Side-chain edits in a nanobody designed against a DUF4177 domain-containing protein

The surface covered by the binder, on a DUF4177 domain-containing protein from Bacillota, comprised strands, their adjoining loops and the beginning of a helix. Binding was never measured, and all structures and effects described here are computational predictions.

Target sequence: MKKYEYVRVSITGLSGRYGYSDGRGVMSPREVIDSYAAKGYSYKGMLPVGLRGSHGAVAEYDLVFETEV

Starting nanobody sequence: QVKLEESGGGSVQTGGSLRLTCAASGRTSGIYVMGWFRQAPGKEREFVSGINYYGDYTGYADSVKGRFTISRDNAKNTVDLQMNSLKPEDTAIYYCAAKEEPRLTKEEEDYDYWGQGTQVTVSS

Modelled complex:
Amino acid sequence: MKKYEYVRVSITGLSGRYGYSDGRGVMSPREVIDSYAAKGYSYKGMLPVGLRGSHGAVAEYDLVFETEV
Amino acid sequence: QVKLEESGGGSVQTGGSLRLTCAASGRTSGIYVMGWFRQAPGKEREFVSGINYYGDYTGYADSVKGRFTISRDNAKNTVDLQMNSLKPEDTAIYYCAAKEEPRLTKEEEDYDYWGQGTQVTVSS
Repeated sequence: MKKYEYVRVSITGLSGRYGYSDGRGVMSPREVIDSYAAKGYSYKGMLPVGLRGSHGAVAEYDLVFETEV
Repeated sequence: QVKLEESGGGSVQTGGSLRLTCAASGRTSGIYVMGWFRQAPGKEREFVSGINYYGDYTGYADSVKGRFTISRDNAKNTVDLQMNSLKPEDTAIYYCAAKEEPRLTKEEEDYDYWGQGTQVTVSS
């Protein structure tokens, strides 16, 4: 049975780049992917979550991870 | 069992430049984040800059953005801080710090290893 987890990434205040923030620290999307791979998840892709401006710039992404339960 | 050694400190006039280097030795395989803090006389130690393991994700204190550049060489286990356009308020002891966890933070209590510090003095 497959289980999916989603990690929200956005522009972080500390780095100025897309990443995961827990309010105290930040991780790059690559580091999130590596962390989930170490826990047995497969990275499946990203979902644009919201748009910014008239040209469709993406404000946030969800990184999608899959595992078997 | 990680040792951090800073070098490159010294005295310089306002507008000058210095390059700090921190060399890590010992069990460095678990080191993800490296960074720099500084402490001026009579003040608390504050975050200056940090860099992730891959070297492509950096953070800076607002007071140094655009003037300081952090970089990292994993083959040498070093992190550098290029400090340009130095001001008297940059005068401090600069400390290298490292974390065994990949989350880049600016809170000193999150850092696992610390160097002895190197003095940077910027004169008028």

Residues were numbered sequentially along each chain, without an antibody numbering scheme. At the outset, the binder's CDR2 lay against target Ser15, Arg17, Tyr18 and the stretch from Val26 to Asp34. CDR3 covered target Leu14, Asp22 and Arg24 to Met27, and framework Phe47 also rested on Leu14. Each step applied edits to the binder and was compared with the baseline, the best design up to that point.

The first step, Tyr57Arg/Leu104Ser, was predicted to be damaging. CDR2 Tyr57 had packed on target Ser15, Arg17 and Val26 to Ser28, with hydrogen bonds to Ser15 and the Tyr18 backbone. CDR3 Leu104 had covered target Leu14 and Val26. The variant could not be placed reliably, and either loss of hydrophobic surface might have been responsible.

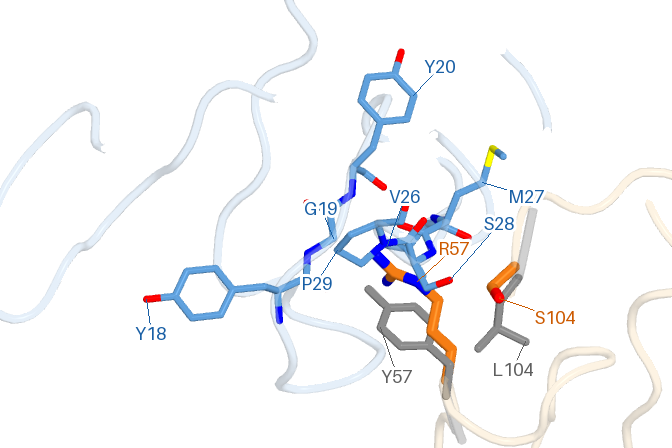
Tyr57Arg/Leu104Ser, overlaid on the earlier pose near target Tyr18, Val26 and Met27, with old side chains gray, new ones orange and target residues blue. In every panel, a dashed line is a polar contact in that particular model; a bond that most other predictions lack is treated as absent in the text.

With Thr105Ile/Asp110Phe in CDR3, predicted binding was reduced. Thr105 had rested on target Gly25, and Asp110 had formed a salt bridge with target Arg24. The position of the variant was uncertain, so the effects of the two larger, nonpolar side chains could not be traced.

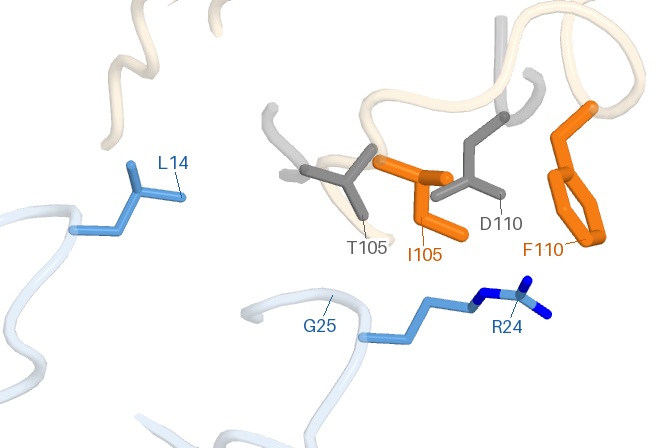
Thr105Ile/Asp110Phe beside target Leu14, Arg24 and Gly25.

Tyr54Ile/Gly59Thr in CDR2 was predicted to be damaging. Tyr54 had lain on Arg30 and Glu31 of the target helix and hydrogen-bonded to Asp34, a bond that an isoleucine side chain cannot make. Gly59 had only grazed target Leu14. No dependable arrangement of the complex emerged.

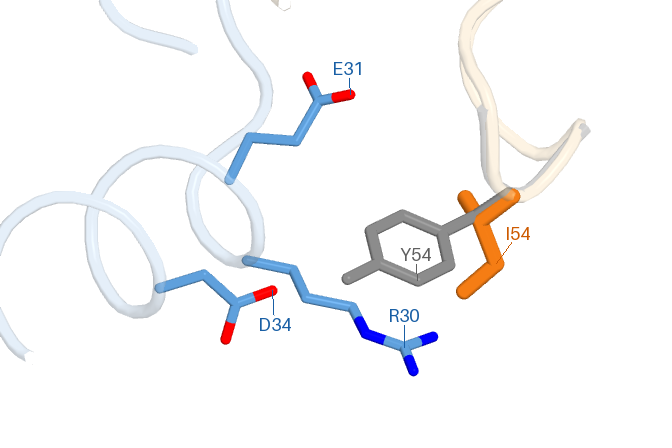
Tyr54Ile, superimposed on the earlier pose by target Arg30, Glu31 and Asp34.

Gly59Val alone reduced predicted binding, and the binder again had no well-defined placement. Both threonine and valine branch close to the backbone, so this position near target Leu14 may have lacked room for them, or may have needed the flexibility of glycine.

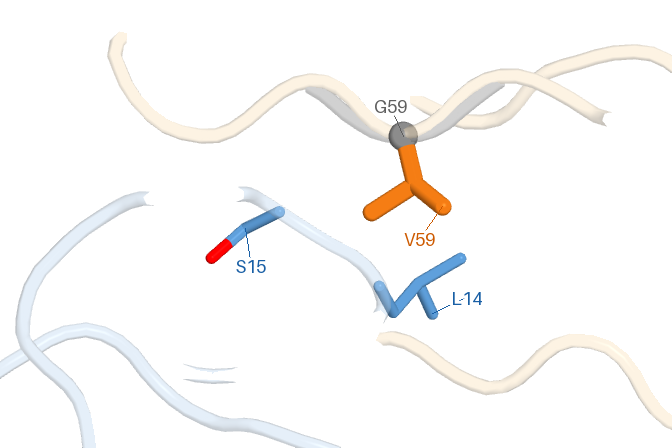
Gly59Val, set on the earlier pose next to target Leu14 and Ser15.

Predicted binding was essentially unchanged by Tyr53Arg/Pro102Gly, and the baseline stayed. CDR2 position 53 made only glancing contact with target Glu31 as either residue. In CDR3, the packing of Pro102 on target Met27 gave way to light contacts with Val26, Met27 and Glu31. Binder Thr105 exchanged its contact with target Gly25 for a hydrogen bond to the Arg24 backbone.

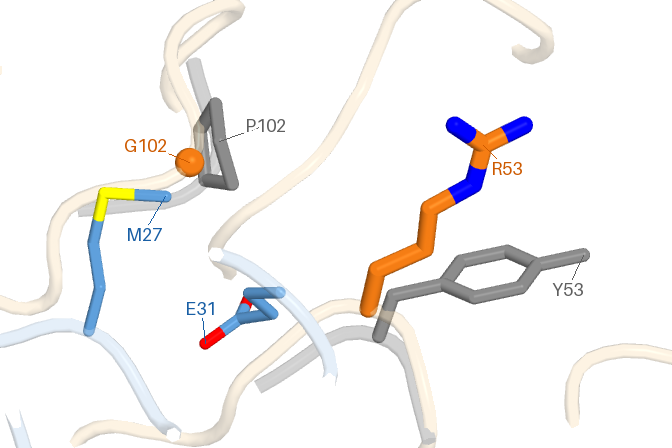
Tyr53Arg/Pro102Gly with target Met27 and Glu31.

Tyr53Lys was predicted to be advantageous and entered the baseline. The lysine hardly reached target Glu31, and the only added contact was between binder Tyr57 and target Tyr18. A positive charge near the acidic side of the helix may have helped, although arginine had brought no net gain alongside Pro102Gly. The contacts offered no firm explanation.

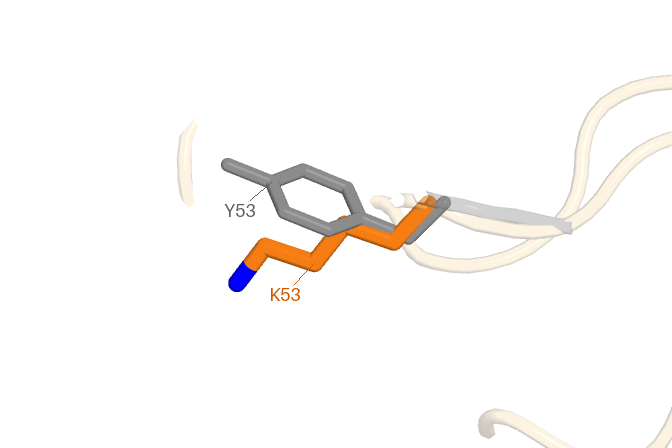
Tyr53Lys, with no target residue near enough to be drawn.

For Arg103Trp/Leu104Ile in CDR3, predicted binding was reduced. Tryptophan packed broadly on target Tyr20, Asp22 and Gly25 to Met27 but gave up the arginine's salt bridge with Asp22. Isoleucine kept the backbone hydrogen bond with target Val26 and lost the packing on Leu14. Elsewhere, binder Tyr54 and Glu109 lost their bonds to target Asp34 and Arg24, respectively. New hydrogen bonds, from binder Tyr32 to target Glu31 and between the backbones of binder Tyr60 and target Leu14, apparently did not compensate.

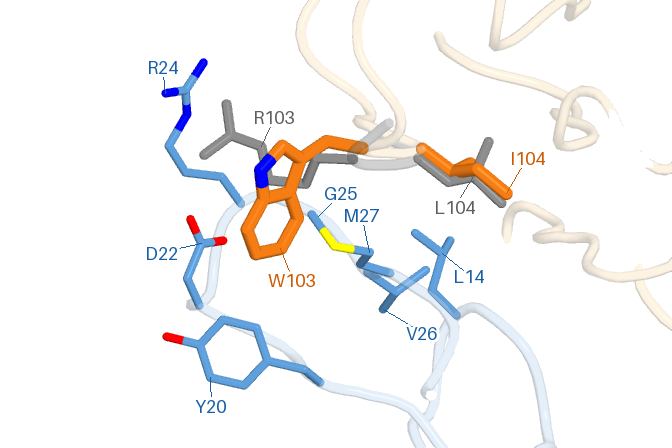
Arg103Trp/Leu104Ile among target Leu14, Tyr20, Asp22, Val26 and Met27.

Asn52Tyr/Arg103Thr was predicted to be severely damaging. CDR2 Asn52 had packed against target Glu31 and hydrogen-bonded to it, at a site where tyrosine may have been too bulky. Threonine at 103 could not replace the salt bridge with target Asp22. With the binder's location unresolved, neither edit could be singled out.

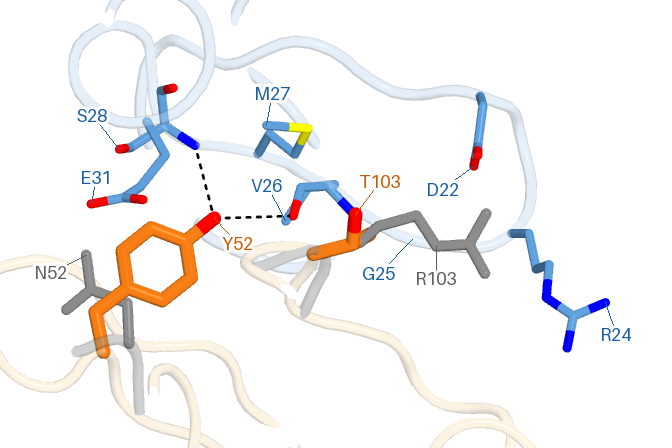
Asn52Tyr/Arg103Thr near target Asp22, Met27 and Glu31.

Predicted binding fell sharply with Tyr57Met/Arg103Val, and no convincing complex was obtained. Methionine was hydrophobic but lacked the ring and hydroxyl that Tyr57 had presented around target Ser15 and Tyr18. Valine offered neither the reach nor the charge to engage target Asp22.

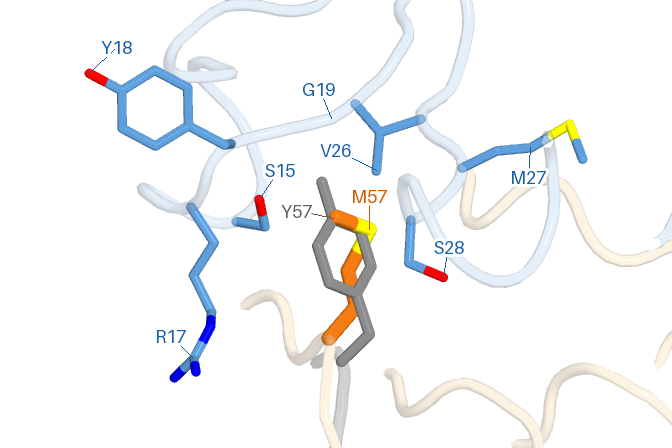
Tyr57Met beside target Ser15, Arg17, Tyr18 and Met27.

In CDR1, Ser29Phe/Tyr32Arg greatly reduced predicted binding. Neither original residue had contacted the target consistently. Phe29 remained out of contact, and Arg32 only brushed target Glu31 and Asp34. Despite some new contacts elsewhere, binder Phe47, Tyr57 and Arg103 lost their packing on target Leu14, Tyr18 and Val26, respectively, which suggested an indirect shift in how the binder sat.

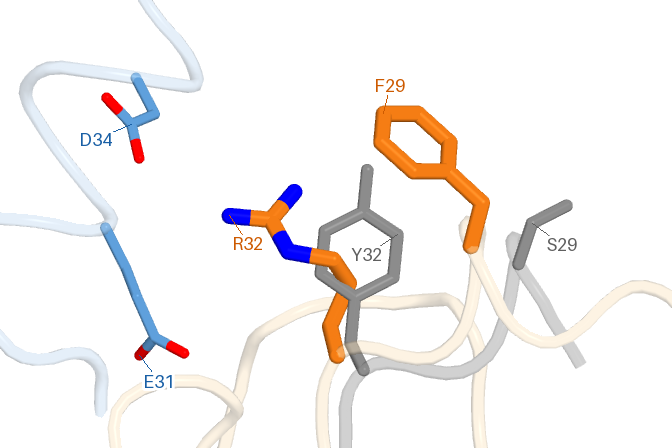
Ser29Phe/Tyr32Arg with target Glu31 and Asp34.

Glu100Asp/Lys106Phe in CDR3 was predicted to be highly damaging. Glu100 had made no lasting target contact, whereas Lys106 had packed on target Leu14. An aromatic ring might seem to suit a leucine, but the variant settled into no reliable binding mode. Poor fit of the ring and altered loop shape were both possible causes.

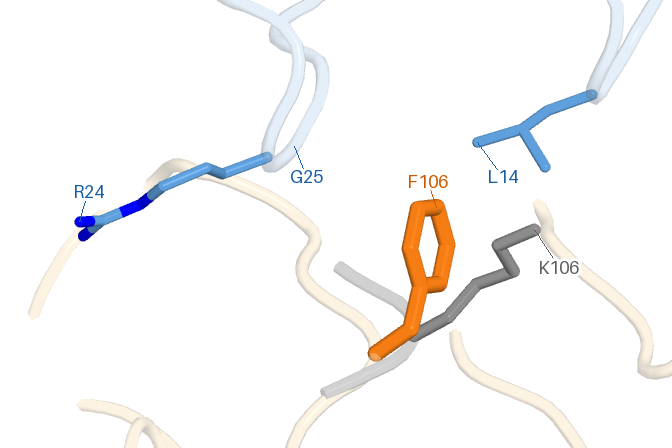
Lys106Phe near target Leu14, Arg24 and Gly25.

Thr105Asp/Lys106Asp caused a large reduction in predicted binding and left the placement in doubt. Binder Thr105 had hydrogen-bonded to the backbone of target Arg24, and Lys106 had lain against Leu14. Aspartate is short and charged, and was probably a poor substitute for the lysine's hydrocarbon stem.

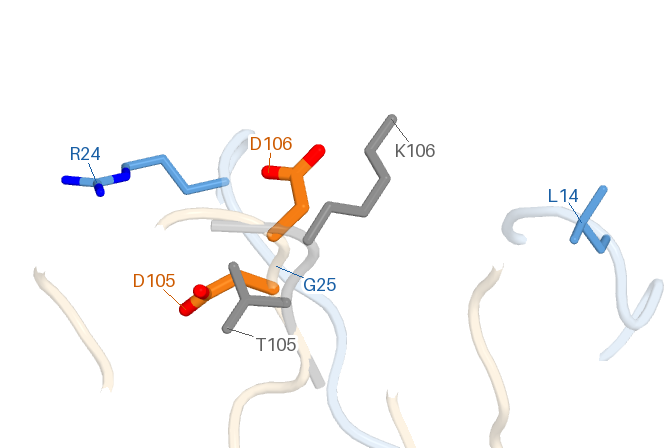
Thr105Asp/Lys106Asp by target Leu14, Arg24 and Gly25.

Tyr57Arg/Asp110Ser was predicted to be very damaging. The pair removed the aromatic ring from a site lined by target Ser15, Tyr18 and Met27, introduced a positive charge near target Arg17, and took away an acidic partner of Arg24. The new contacts could not be established.

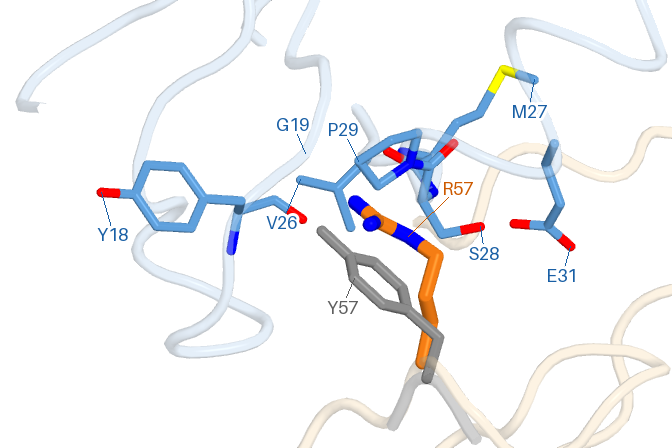
Tyr57Arg, laid onto the earlier pose near target Tyr18, Met27 and Ser28.

With Glu107Arg/Asp110Ser in CDR3, predicted binding was improved, and both edits were carried forward. Glu107 had packed on target Arg24, whereas Arg107 hydrogen-bonded to the Gly23 backbone. Ser110 made no persistent contact, and the salt bridges from binder Asp110 and Glu109 to Arg24 disappeared. Binder Arg103 gained packing on target Asp22 and Arg24 while leaving Val26. Those salt bridges were therefore dispensable in this setting, which pointed to Tyr57Arg as the likelier problem in the preceding step.

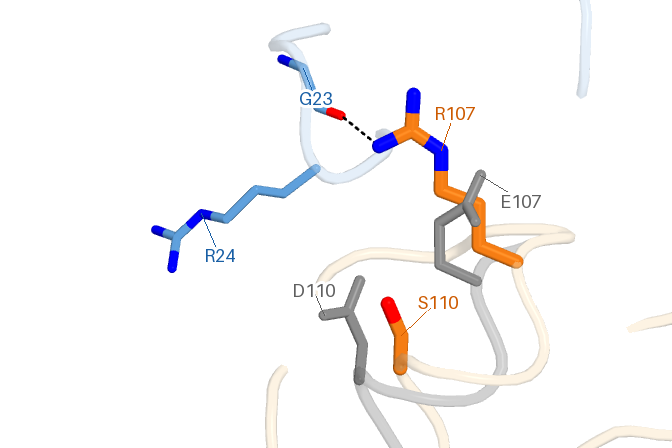
Glu107Arg/Asp110Ser with target Gly23 and Arg24.

Predicted binding was greatly reduced by Asp56Val in CDR2. Valine preserved the backbone hydrogen bond to target Arg17 but lost the aspartate's salt bridge with target Arg30, while binder Pro102 gained packing on target Glu31. Since the edit was made alone, the lost charge pair was the most likely cause.

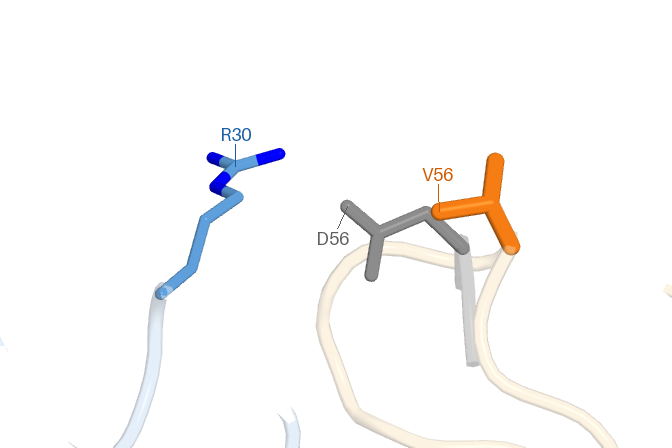
Asp56Val next to target Arg30.

Tyr57Asn, also made alone, was predicted to be severely damaging, and the binder could no longer be positioned with confidence. In the baseline, the tyrosine had hydrogen-bonded to target Thr12, Ser15 and the Tyr18 backbone, and packed on Ser15, Tyr18, Met27 and Ser28. Asparagine can form hydrogen bonds but was presumably too small to span this site.

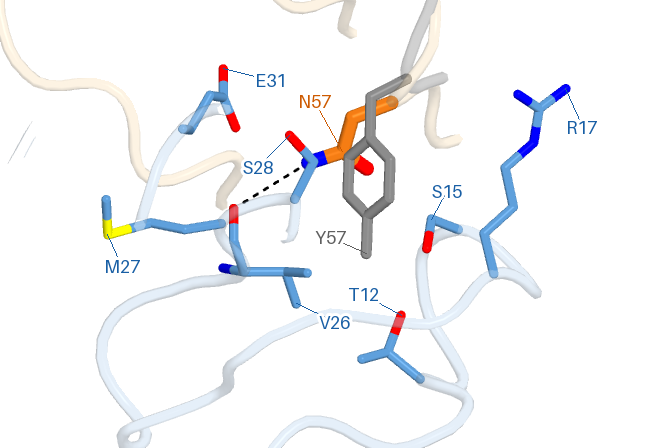
Tyr57Asn amid target Thr12, Ser15, Arg17, Met27 and Ser28.

Thr58Asp/Pro102Val improved predicted binding and became part of the baseline. In CDR2, Thr58 had scarcely touched target Leu14 and Ser15, whereas Asp58 formed a salt bridge with target Arg17. In CDR3, Val102 kept the proline's packing on target Met27 and added Glu31, which binder Tyr54 ceased to pack against. Either the charge pair or the wider packing could have supplied the gain.

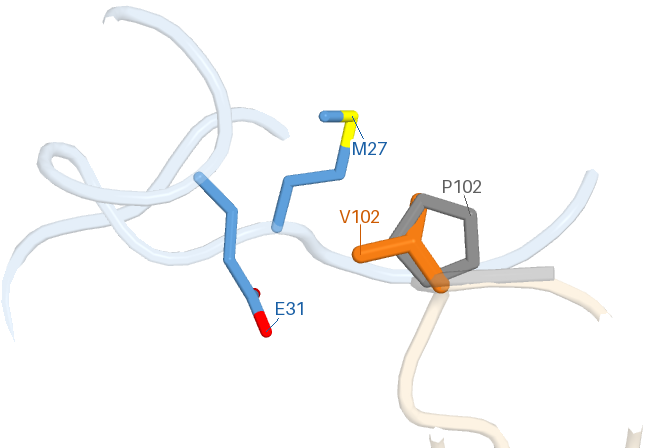
Pro102Val against target Met27 and Glu31.

Val102Ile was predicted to be tolerated, with no clear gain, so valine was retained. Isoleucine packed on the same target residues, Met27 and Glu31, and binder Tyr54 regained its contact with Glu31. The site appeared to have room for the extra carbon without needing it.

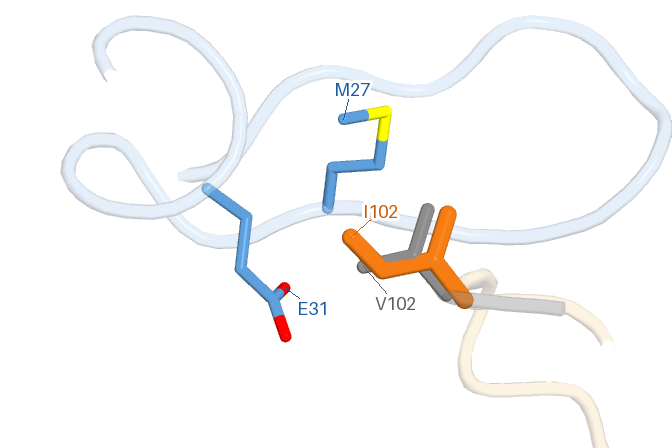
Val102Ile against target Met27 and Glu31.

With Tyr57Gln/Arg103Ile, predicted binding was much reduced, and no trustworthy model of the complex resulted. Glutamine lacked the ring that had packed among target Ser15, Arg17, Tyr18, Met27 and Ser28, and isoleucine could not form the salt bridge with target Asp22.

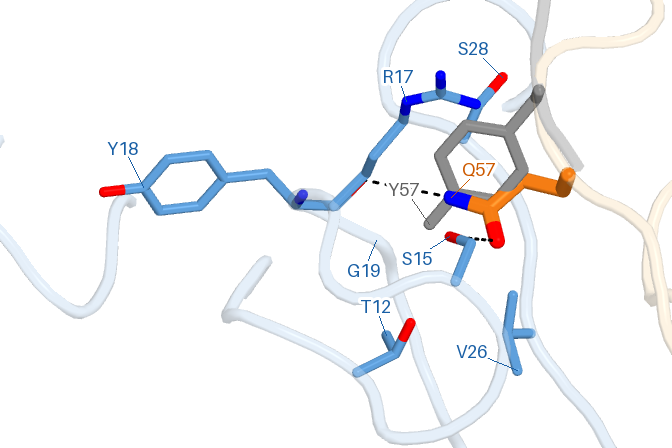
Tyr57Gln near target Ser15, Arg17, Tyr18 and Ser28.

The best design overall carried Tyr53Lys/Thr58Asp/Pro102Val/Glu107Arg/Asp110Ser. Its predicted binding was far better than that of the starting nanobody, although confidence in the modelled interface was only moderate.

Final nanobody sequence: QVKLEESGGGSVQTGGSLRLTCAASGRTSGIYVMGWFRQAPGKEREFVSGINKYGDYDGYADSVKGRFTISRDNAKNTVDLQMNSLKPEDTAIYYCAAKEEVRLTKREESYDYWGQGTQVTVSS

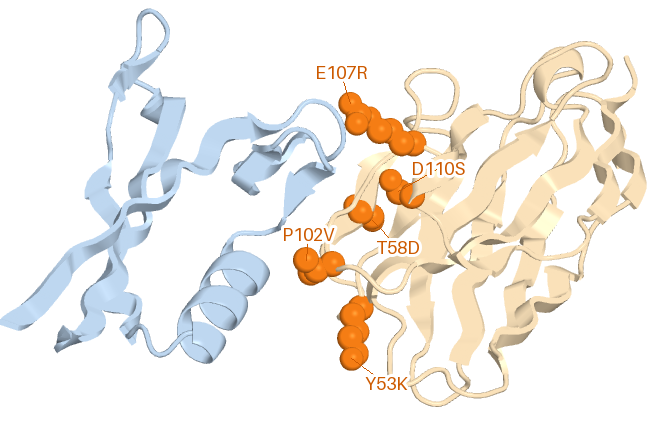
The whole final complex, with the target pale blue, the binder pale orange and side chains that differ from the start as orange spheres.

Against this target, the predictions favored a CDR2 built around Tyr57, whose ring and hydroxyl engaged the site between target Ser15, Tyr18 and Met27. They favored acidic residues on either side of it, Asp56 facing target Arg30 and, on the evidence of a paired edit, Asp58 facing target Arg17. Binder Asn52 and Tyr54 supplied hydrogen bonds to Glu31 and Asp34 of the target helix, and lysine was preferred to tyrosine at 53.

In CDR3, the predictions favored valine or isoleucine at 102 over target Met27, Arg103 paired with target Asp22, and Leu104 on target Leu14 and Val26, although 103 and 104 were never edited alone. Arg107, reaching the target Gly23 backbone, was favored together with Ser110, and salt bridges to target Arg24 were not required. The predictions argued most directly against replacing Tyr57, removing the charge at 56 or putting a branched side chain at 59. Paired edits also advised caution with bulky CDR1 substitutions and with changes at 105 and 106.